The target is large ribosomal subunit protein uL14 from Chlamydia trachomatis serovar D.

Target sequence: MIQQESQLKVADNTGAKKVKCFKVLGGSRRRYATVGDVIVCSVRDVEPDSSVKKGDVVKAVIVRTRNDIHRKDGSTLRFDTNSCVIIDDKGNPKGTRIFGPIAREIRDRGFVKISSLAPEVI

Starting nanobody, numbered sequentially along the chain: EVQLVESGGGLVQPGGSLTLSCAASGFPFSLLVMAWYRQAPGKKRELVAFIGRRGSAIYMDSVKGRFTISRDNAKNSVYLQMNSLRAEDTAVYYCAAEDSDEDRLSWGQGTLVTVSS

Every structure and every effect on binding described here is a computational prediction, not a measurement.

## E98->Y and R104->P

Introduced into the binder's CDR3, E98->Y and R104->P are a large setback for predicted binding. E98 forms salt bridges with target K20 and R44, hydrogen-bonds to S42 and packs against F22, while binder R104 only grazes the target. The mutant cannot be placed reliably. Losing the acid is a plausible cause, but proline may also distort the loop.

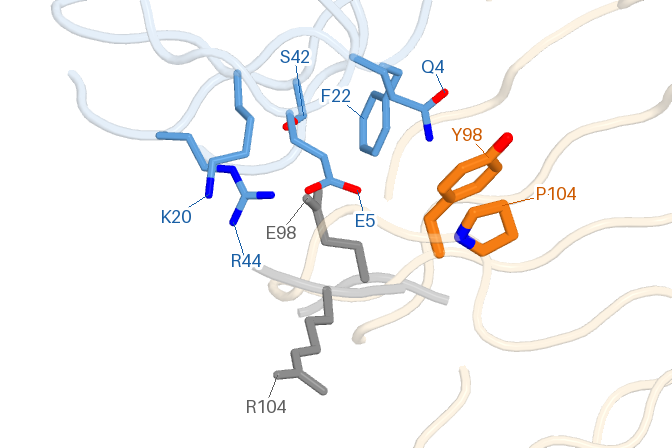
E98->Y and R104->P, with old side chains gray, new ones orange, and target residues including K20, F22 and R44 blue. Here and below, any dashes link polar atoms that lie close in one sampled model; a bond that most other predictions lack is treated as absent in the text.

## E98->Y and D103->I

Once E98->Y and D103->I are made in the starting design, the predicted interaction is severely undermined. Binder D103 lies at the fringe of target E5, Q7, K20 and R44, so the pair strips acids from beside a basic patch. Again no dependable pose emerges. Suspicion falls on the shared tyrosine, although neither mutant isolates it.

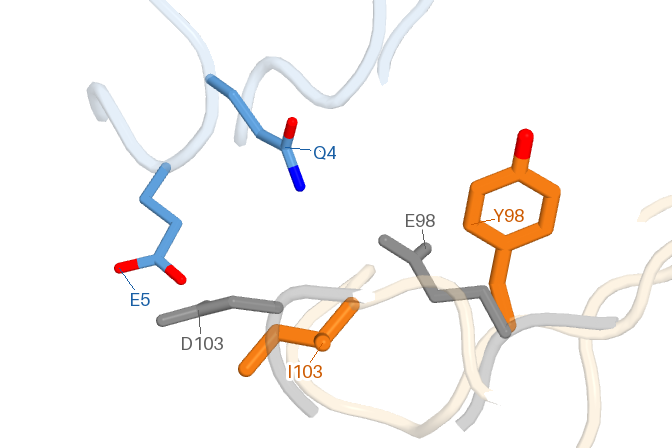
E98->Y and D103->I near target Q4 and E5, with the old binder laid onto the new pose.

## E98->M and S100->A

With E98->M and S100->A, the modelled complex is probably more loosely bound than the starting one. Methionine still lies against target K20 and F22 but gives up the salt bridges and the hydrogen bond to S42. Binder A100 keeps the backbone hydrogen bond to target R44 and adds contact with K54. Nonpolar packing may be an incomplete substitute for charge at position 98.

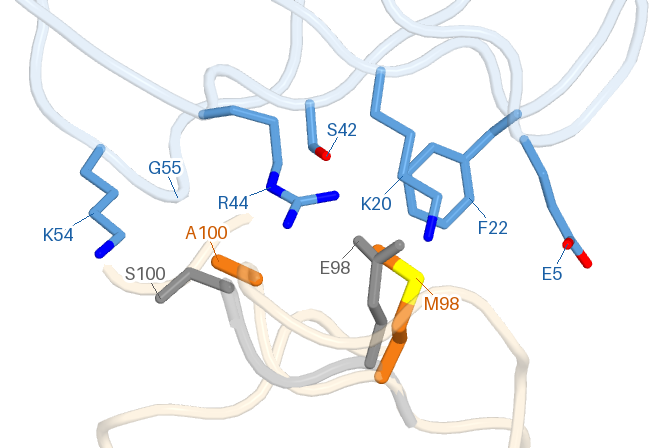
E98->M and S100->A beside target K20, F22, R44 and K54.

## E98->D

Introduced alone, E98->D is a neutral change for predicted binding. The shorter acid retains the salt bridges to target K20 and R44. It loses the hydrogen bond to S42 but also escapes the like charge of E5, and these effects may cancel. The starting design is kept.

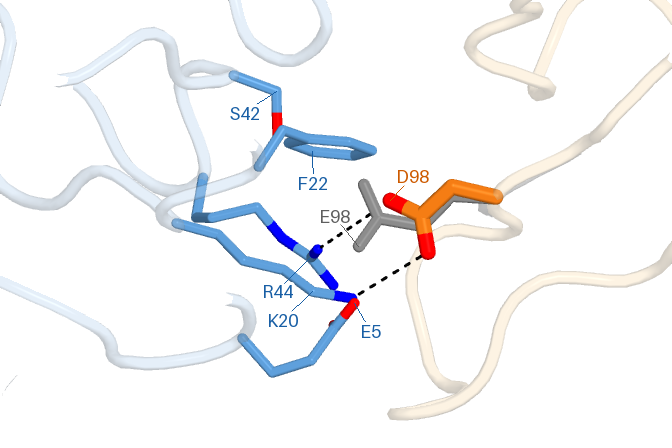
E98->D among target E5, K20, F22, S42 and R44.

## S56->N and E98->D

Once S56->N and E98->D are made together, the predicted interaction is slightly strengthened. In CDR2, asparagine hydrogen-bonds to the backbone of target V57, as serine does. Binder D98 pairs with target K20 and R44 and this time also reaches S42, while binder V33, A35 and Y37 gain contacts with target S42, F22 and Q4, respectively. Since E98->D alone is neutral, the benefit seems to come from asparagine or from the combination. Both mutations enter the best design so far.

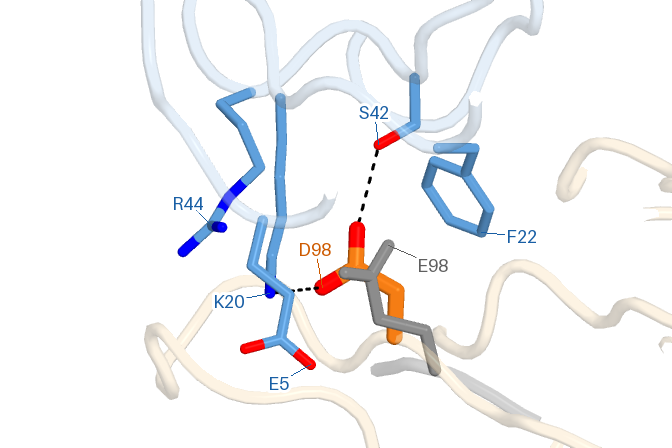
E98->D in the double mutant, with target K20, F22, S42 and R44.

## G52->S and D103->E

With G52->S and D103->E, the modelled complex seems more loosely bound than the best design so far. Binder G52, in CDR2, only skims target G55 and V57, whereas serine presses against D56 and V57. At binder position 103, glutamate keeps the backbone hydrogen bond to target K20 but loses the hydrogen bond to Q7. Either crowding or the lost bond could be responsible.

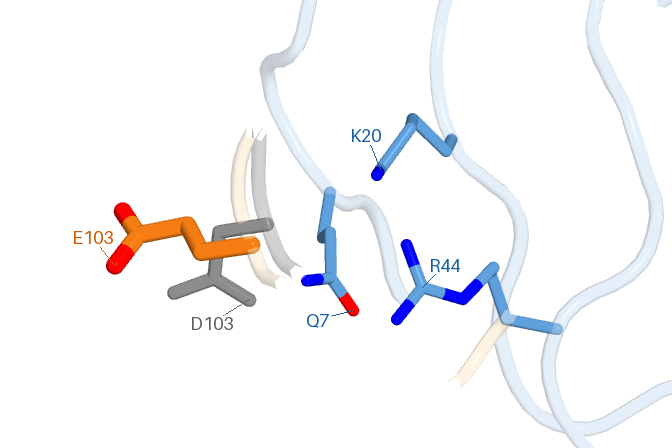
D103->E beside target Q7, K20 and R44.

## V33->L and D103->E

Introduced together, V33->L and D103->E leave predicted binding about the same and are not adopted. In CDR1, valine touches target F22, S42 and G55, while leucine keeps only G55. Binder E103 loses the hydrogen bonds that aspartate makes to target Q7 and K20. Gains elsewhere, including a salt bridge from binder K64 to target D89, may compensate.

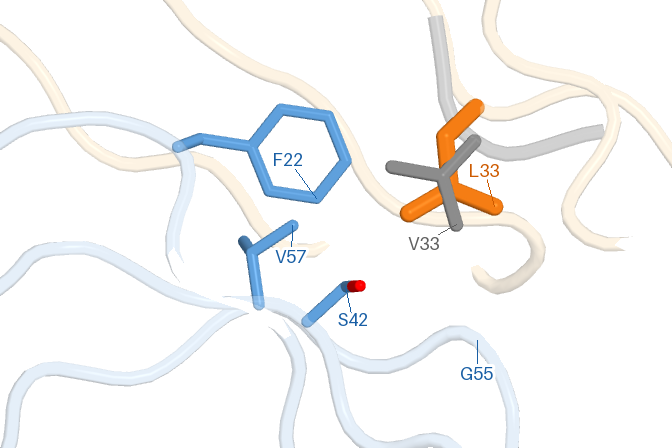
V33->L near target F22, S42, G55 and V57.

## S100->W

Once S100->W is made, the predicted interaction stays much as in the best design so far. The backbone hydrogen bond to target R44 survives, and the indole rests against R44 and K54. However, binder A35 and F50 lose contact with target F22, which may offset the added surface. Serine stays.

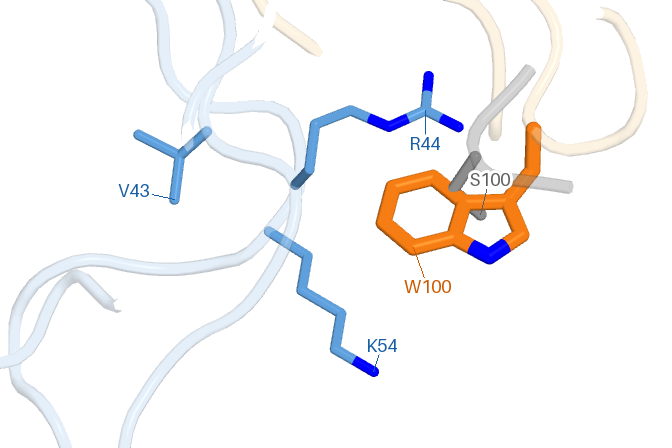
S100->W beside target V43, R44 and K54.

## D98->R

With D98->R, the complex is predicted to be far more loosely bound. Aspartate pairs with target K20 and R44, and arginine would bring a long, positive side chain to those same positive groups. No reliable pose is found, so repulsion is an inference, though a natural one.

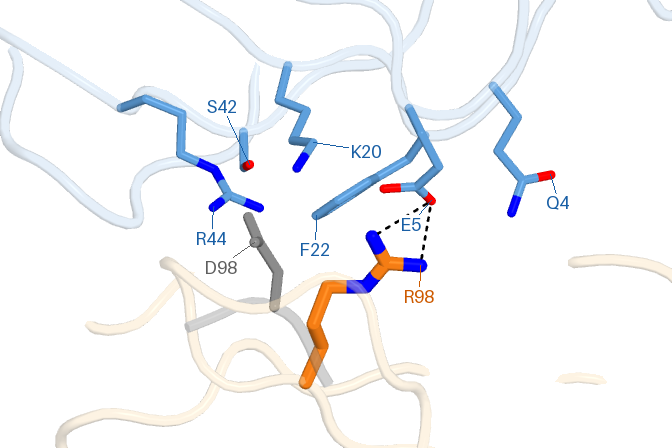
D98->R with target E5, K20, F22, S42 and R44.

## R54->I

Introduced into CDR2, R54->I is a setback for predicted binding. Arginine lies along target K53 and forms a salt bridge with D56, whereas the short, uncharged isoleucine scarcely reaches D56. This part of the target appears to reward length and positive charge.

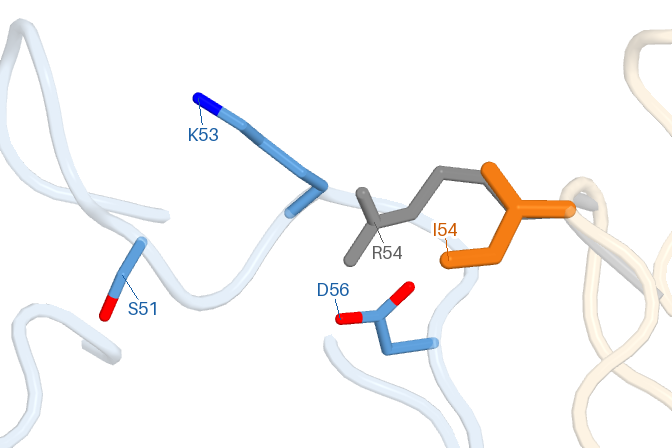
R54->I near target S51, K53 and D56.

## R53->N

Once R53->N is made in CDR2, the predicted interaction is slightly undermined. The main-chain hydrogen bond with target G55 persists, but packing against target K54 gives way to a hydrogen bond to its backbone. Binder I58 also loses contact with target K59. The surviving main-chain bond may explain why the cost is small.

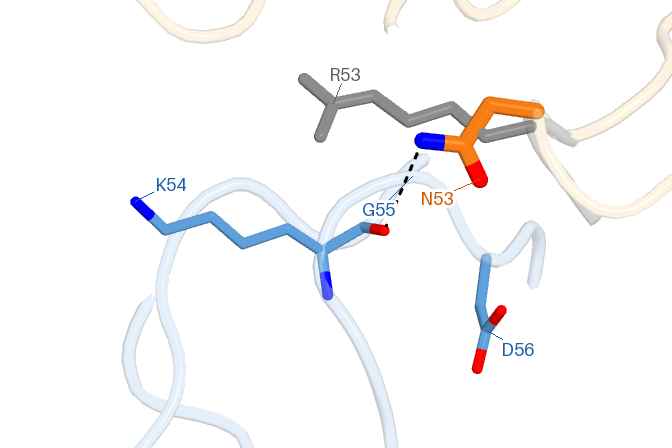
R53->N beside target K54, G55 and D56.

## L31->I and N56->Q

With L31->I and N56->Q, the modelled complex seems much more loosely bound. Binder position 31, in CDR1, has no lasting target contact in either form. Glutamine, one methylene longer than asparagine, leaves the backbone of target V57 and hydrogen-bonds to D56 instead. That switch is the more visible suspect, but an effect of isoleucine on loop shape cannot be excluded.

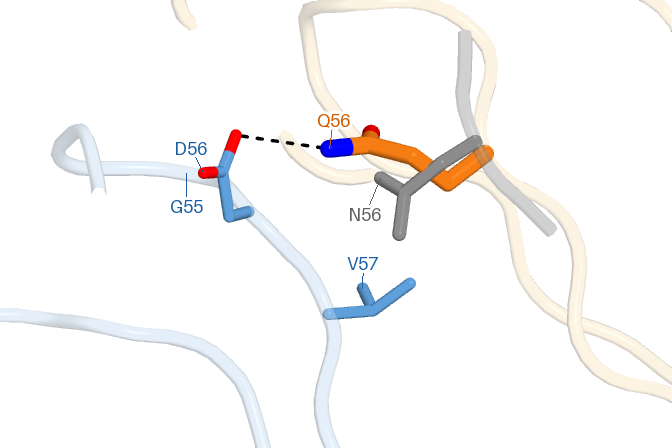
N56->Q with target G55, D56 and V57.

## L105->H

Introduced into CDR3, L105->H is an improvement for predicted binding and joins the best design so far. Leucine contacts target Q4, E5 and F22 and makes a backbone hydrogen bond to E5, while histidine keeps only the contact with F22. These local losses do not explain the gain. It may arise elsewhere, as binder D101 forms a salt bridge with target K54, binder R54 bonds to the backbone of target S51, and binder I58 meets target V40.

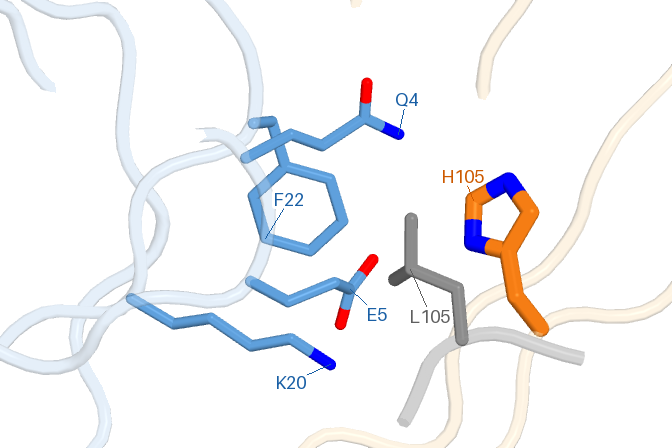
L105->H near target Q4, E5, K20 and F22.

## A57->F

Once A57->F is made in CDR2, the predicted interaction is essentially preserved. Alanine and phenylalanine alike only brush target V57, so the ring seems to find little surface to bury. Alanine is retained.

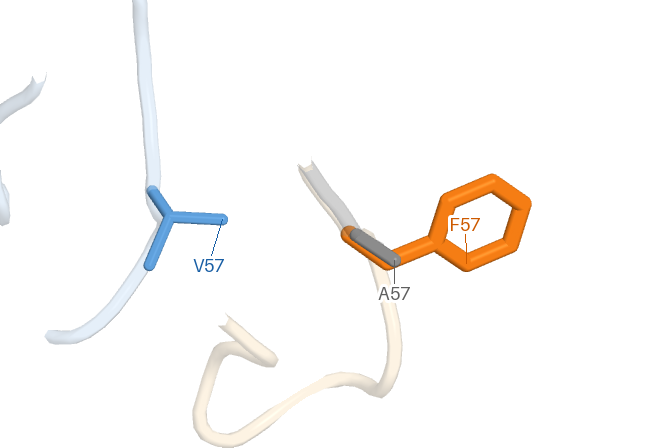
A57->F beside target V57.

## D98->R alongside H105

With D98->R, now in the binder carrying H105, the complex is again predicted to be far more loosely bound. The mutation removes the acid that bridges target K20 and R44, and no trustworthy arrangement of the chains remains. The repeat supports charge complementarity as the main demand at this position.

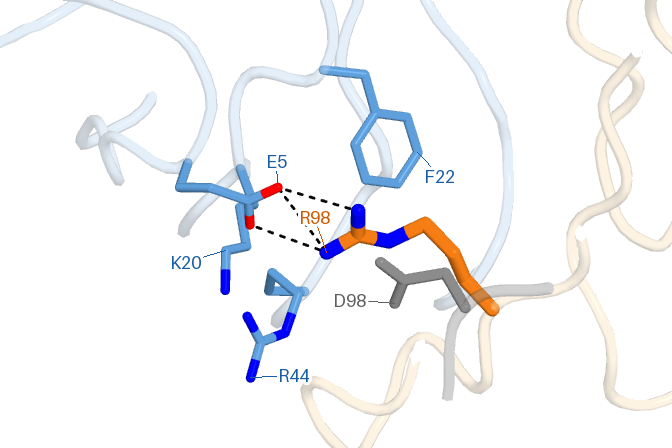
D98->R among target E5, K20, F22 and R44.

## R53->Q

Introduced into this binder, R53->Q is a setback for predicted binding. Glutamine keeps arginine's packing and main-chain hydrogen bond with target G55, so direct contacts do not explain the result. Elsewhere, binder R54 loses its bond to target S51, and binder D101 its salt bridge with target K54. Taken with R53->N, this suggests that arginine supports the interface indirectly.

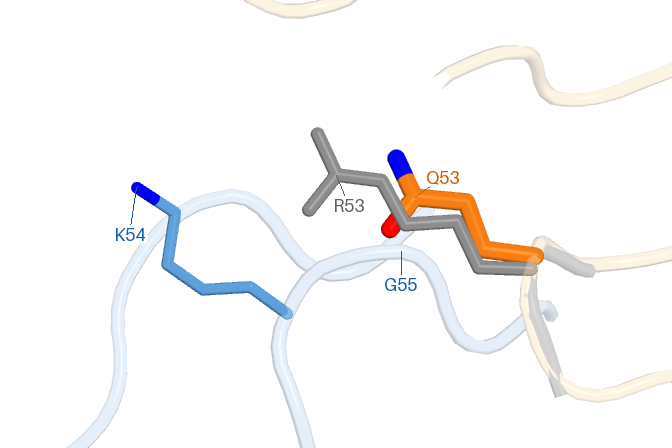
R53->Q next to target K54 and G55.

## F50->Y

Once F50->Y is made in CDR2, the predicted interaction is severely undermined. Phenylalanine sits against target F22, V40, S42 and V57, while tyrosine keeps only F22 and V40. This close-fitting, largely nonpolar patch probably has no room for the added hydroxyl, or cannot repay the cost of removing it from water.

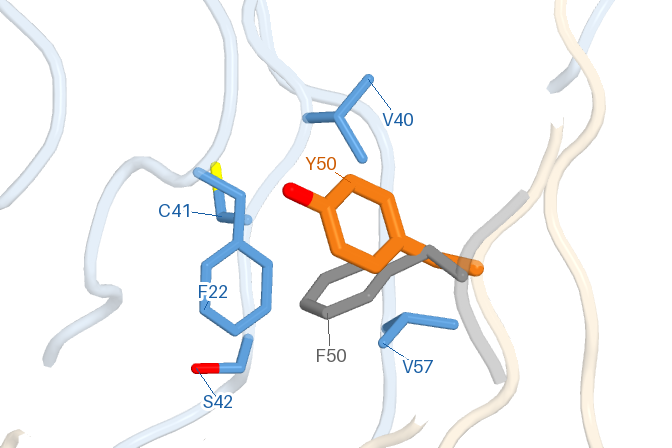
F50->Y with target F22, V40, S42 and V57.

## G52->S

With G52->S alone, the complex is predicted to be far more loosely bound. Glycine lies just off target G55 and V57, and the serine mutant has no convincing pose. Even a small side chain may crowd this approach or alter the CDR2 backbone. Serine thus becomes the likelier cause of the earlier loss when paired with D103->E.

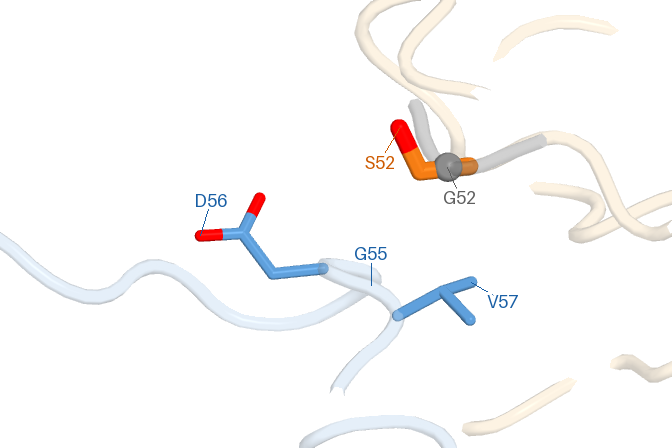
G52->S near target G55, D56 and V57.

## S100->V

Introduced into CDR3, S100->V is an improvement for predicted binding and is kept. Serine and valine both lie against target R44 and hydrogen-bond to it through the backbone, so the contacts give no clear reason. The compact, beta-branched valine may steady the loop or fit arginine's aliphatic stem better. Bulk alone seems insufficient, since tryptophan is neutral in an earlier background.

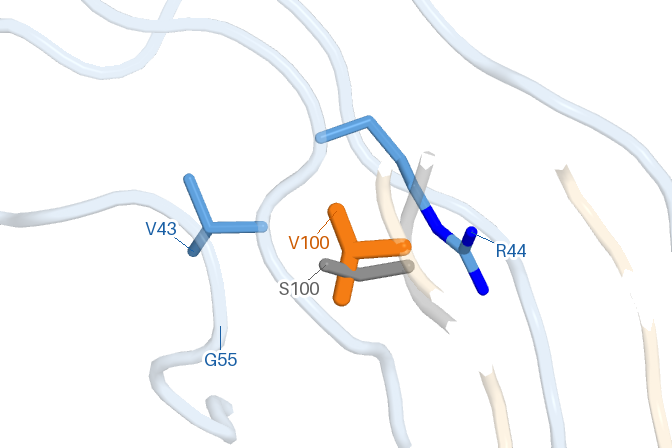
S100->V beside target V43, R44 and G55.

## What the target favors

The best design overall carries S56->N, E98->D, S100->V and L105->H. It is predicted to bind far better than the starting nanobody, with a confidently modelled interface.

Final sequence: EVQLVESGGGLVQPGGSLTLSCAASGFPFSLLVMAWYRQAPGKKRELVAFIGRRGNAIYMDSVKGRFTISRDNAKNSVYLQMNSLRAEDTAVYYCAADDVDEDRHSWGQGTLVTVSS

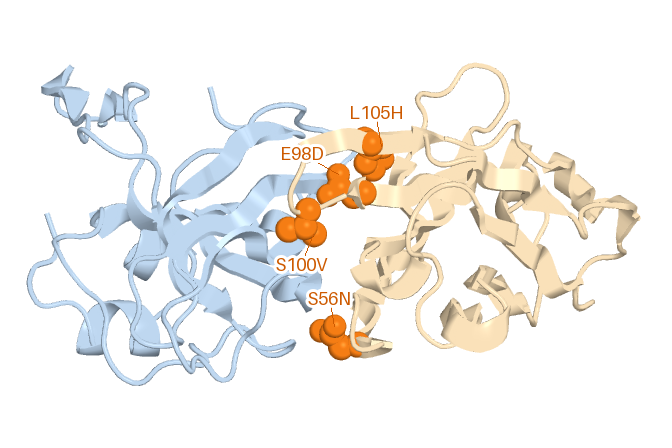
The final complex, with the target pale blue, the binder pale orange and the side chains that differ from the start as orange spheres.

In CDR3, the predictions favor an acid at binder position 98, either aspartate or glutamate, facing target K20 and R44. In the final model, binder D103 shares these partners and binder D101 pairs with target K54. Valine is preferred at position 100, against target R44, and histidine at 105, against target F22.

In CDR2, they favor phenylalanine at 50 on the patch formed by target F22, V40 and V57, with binder I58 packed alongside. Position 52 does best as glycine, and 53 and 54 as arginines, the first holding target G55 through the main chain and the second pairing with target D56. Position 56 suits a short polar side chain, such as asparagine, that bonds to the backbone of target V57.

The predictions argue most strongly against a positive charge at 98, a ring hydroxyl at 50 and serine at 52. Replacing either arginine is also disfavored. Neutral residues at 98 and glutamine at 56 look risky too, although that evidence comes only from double mutants.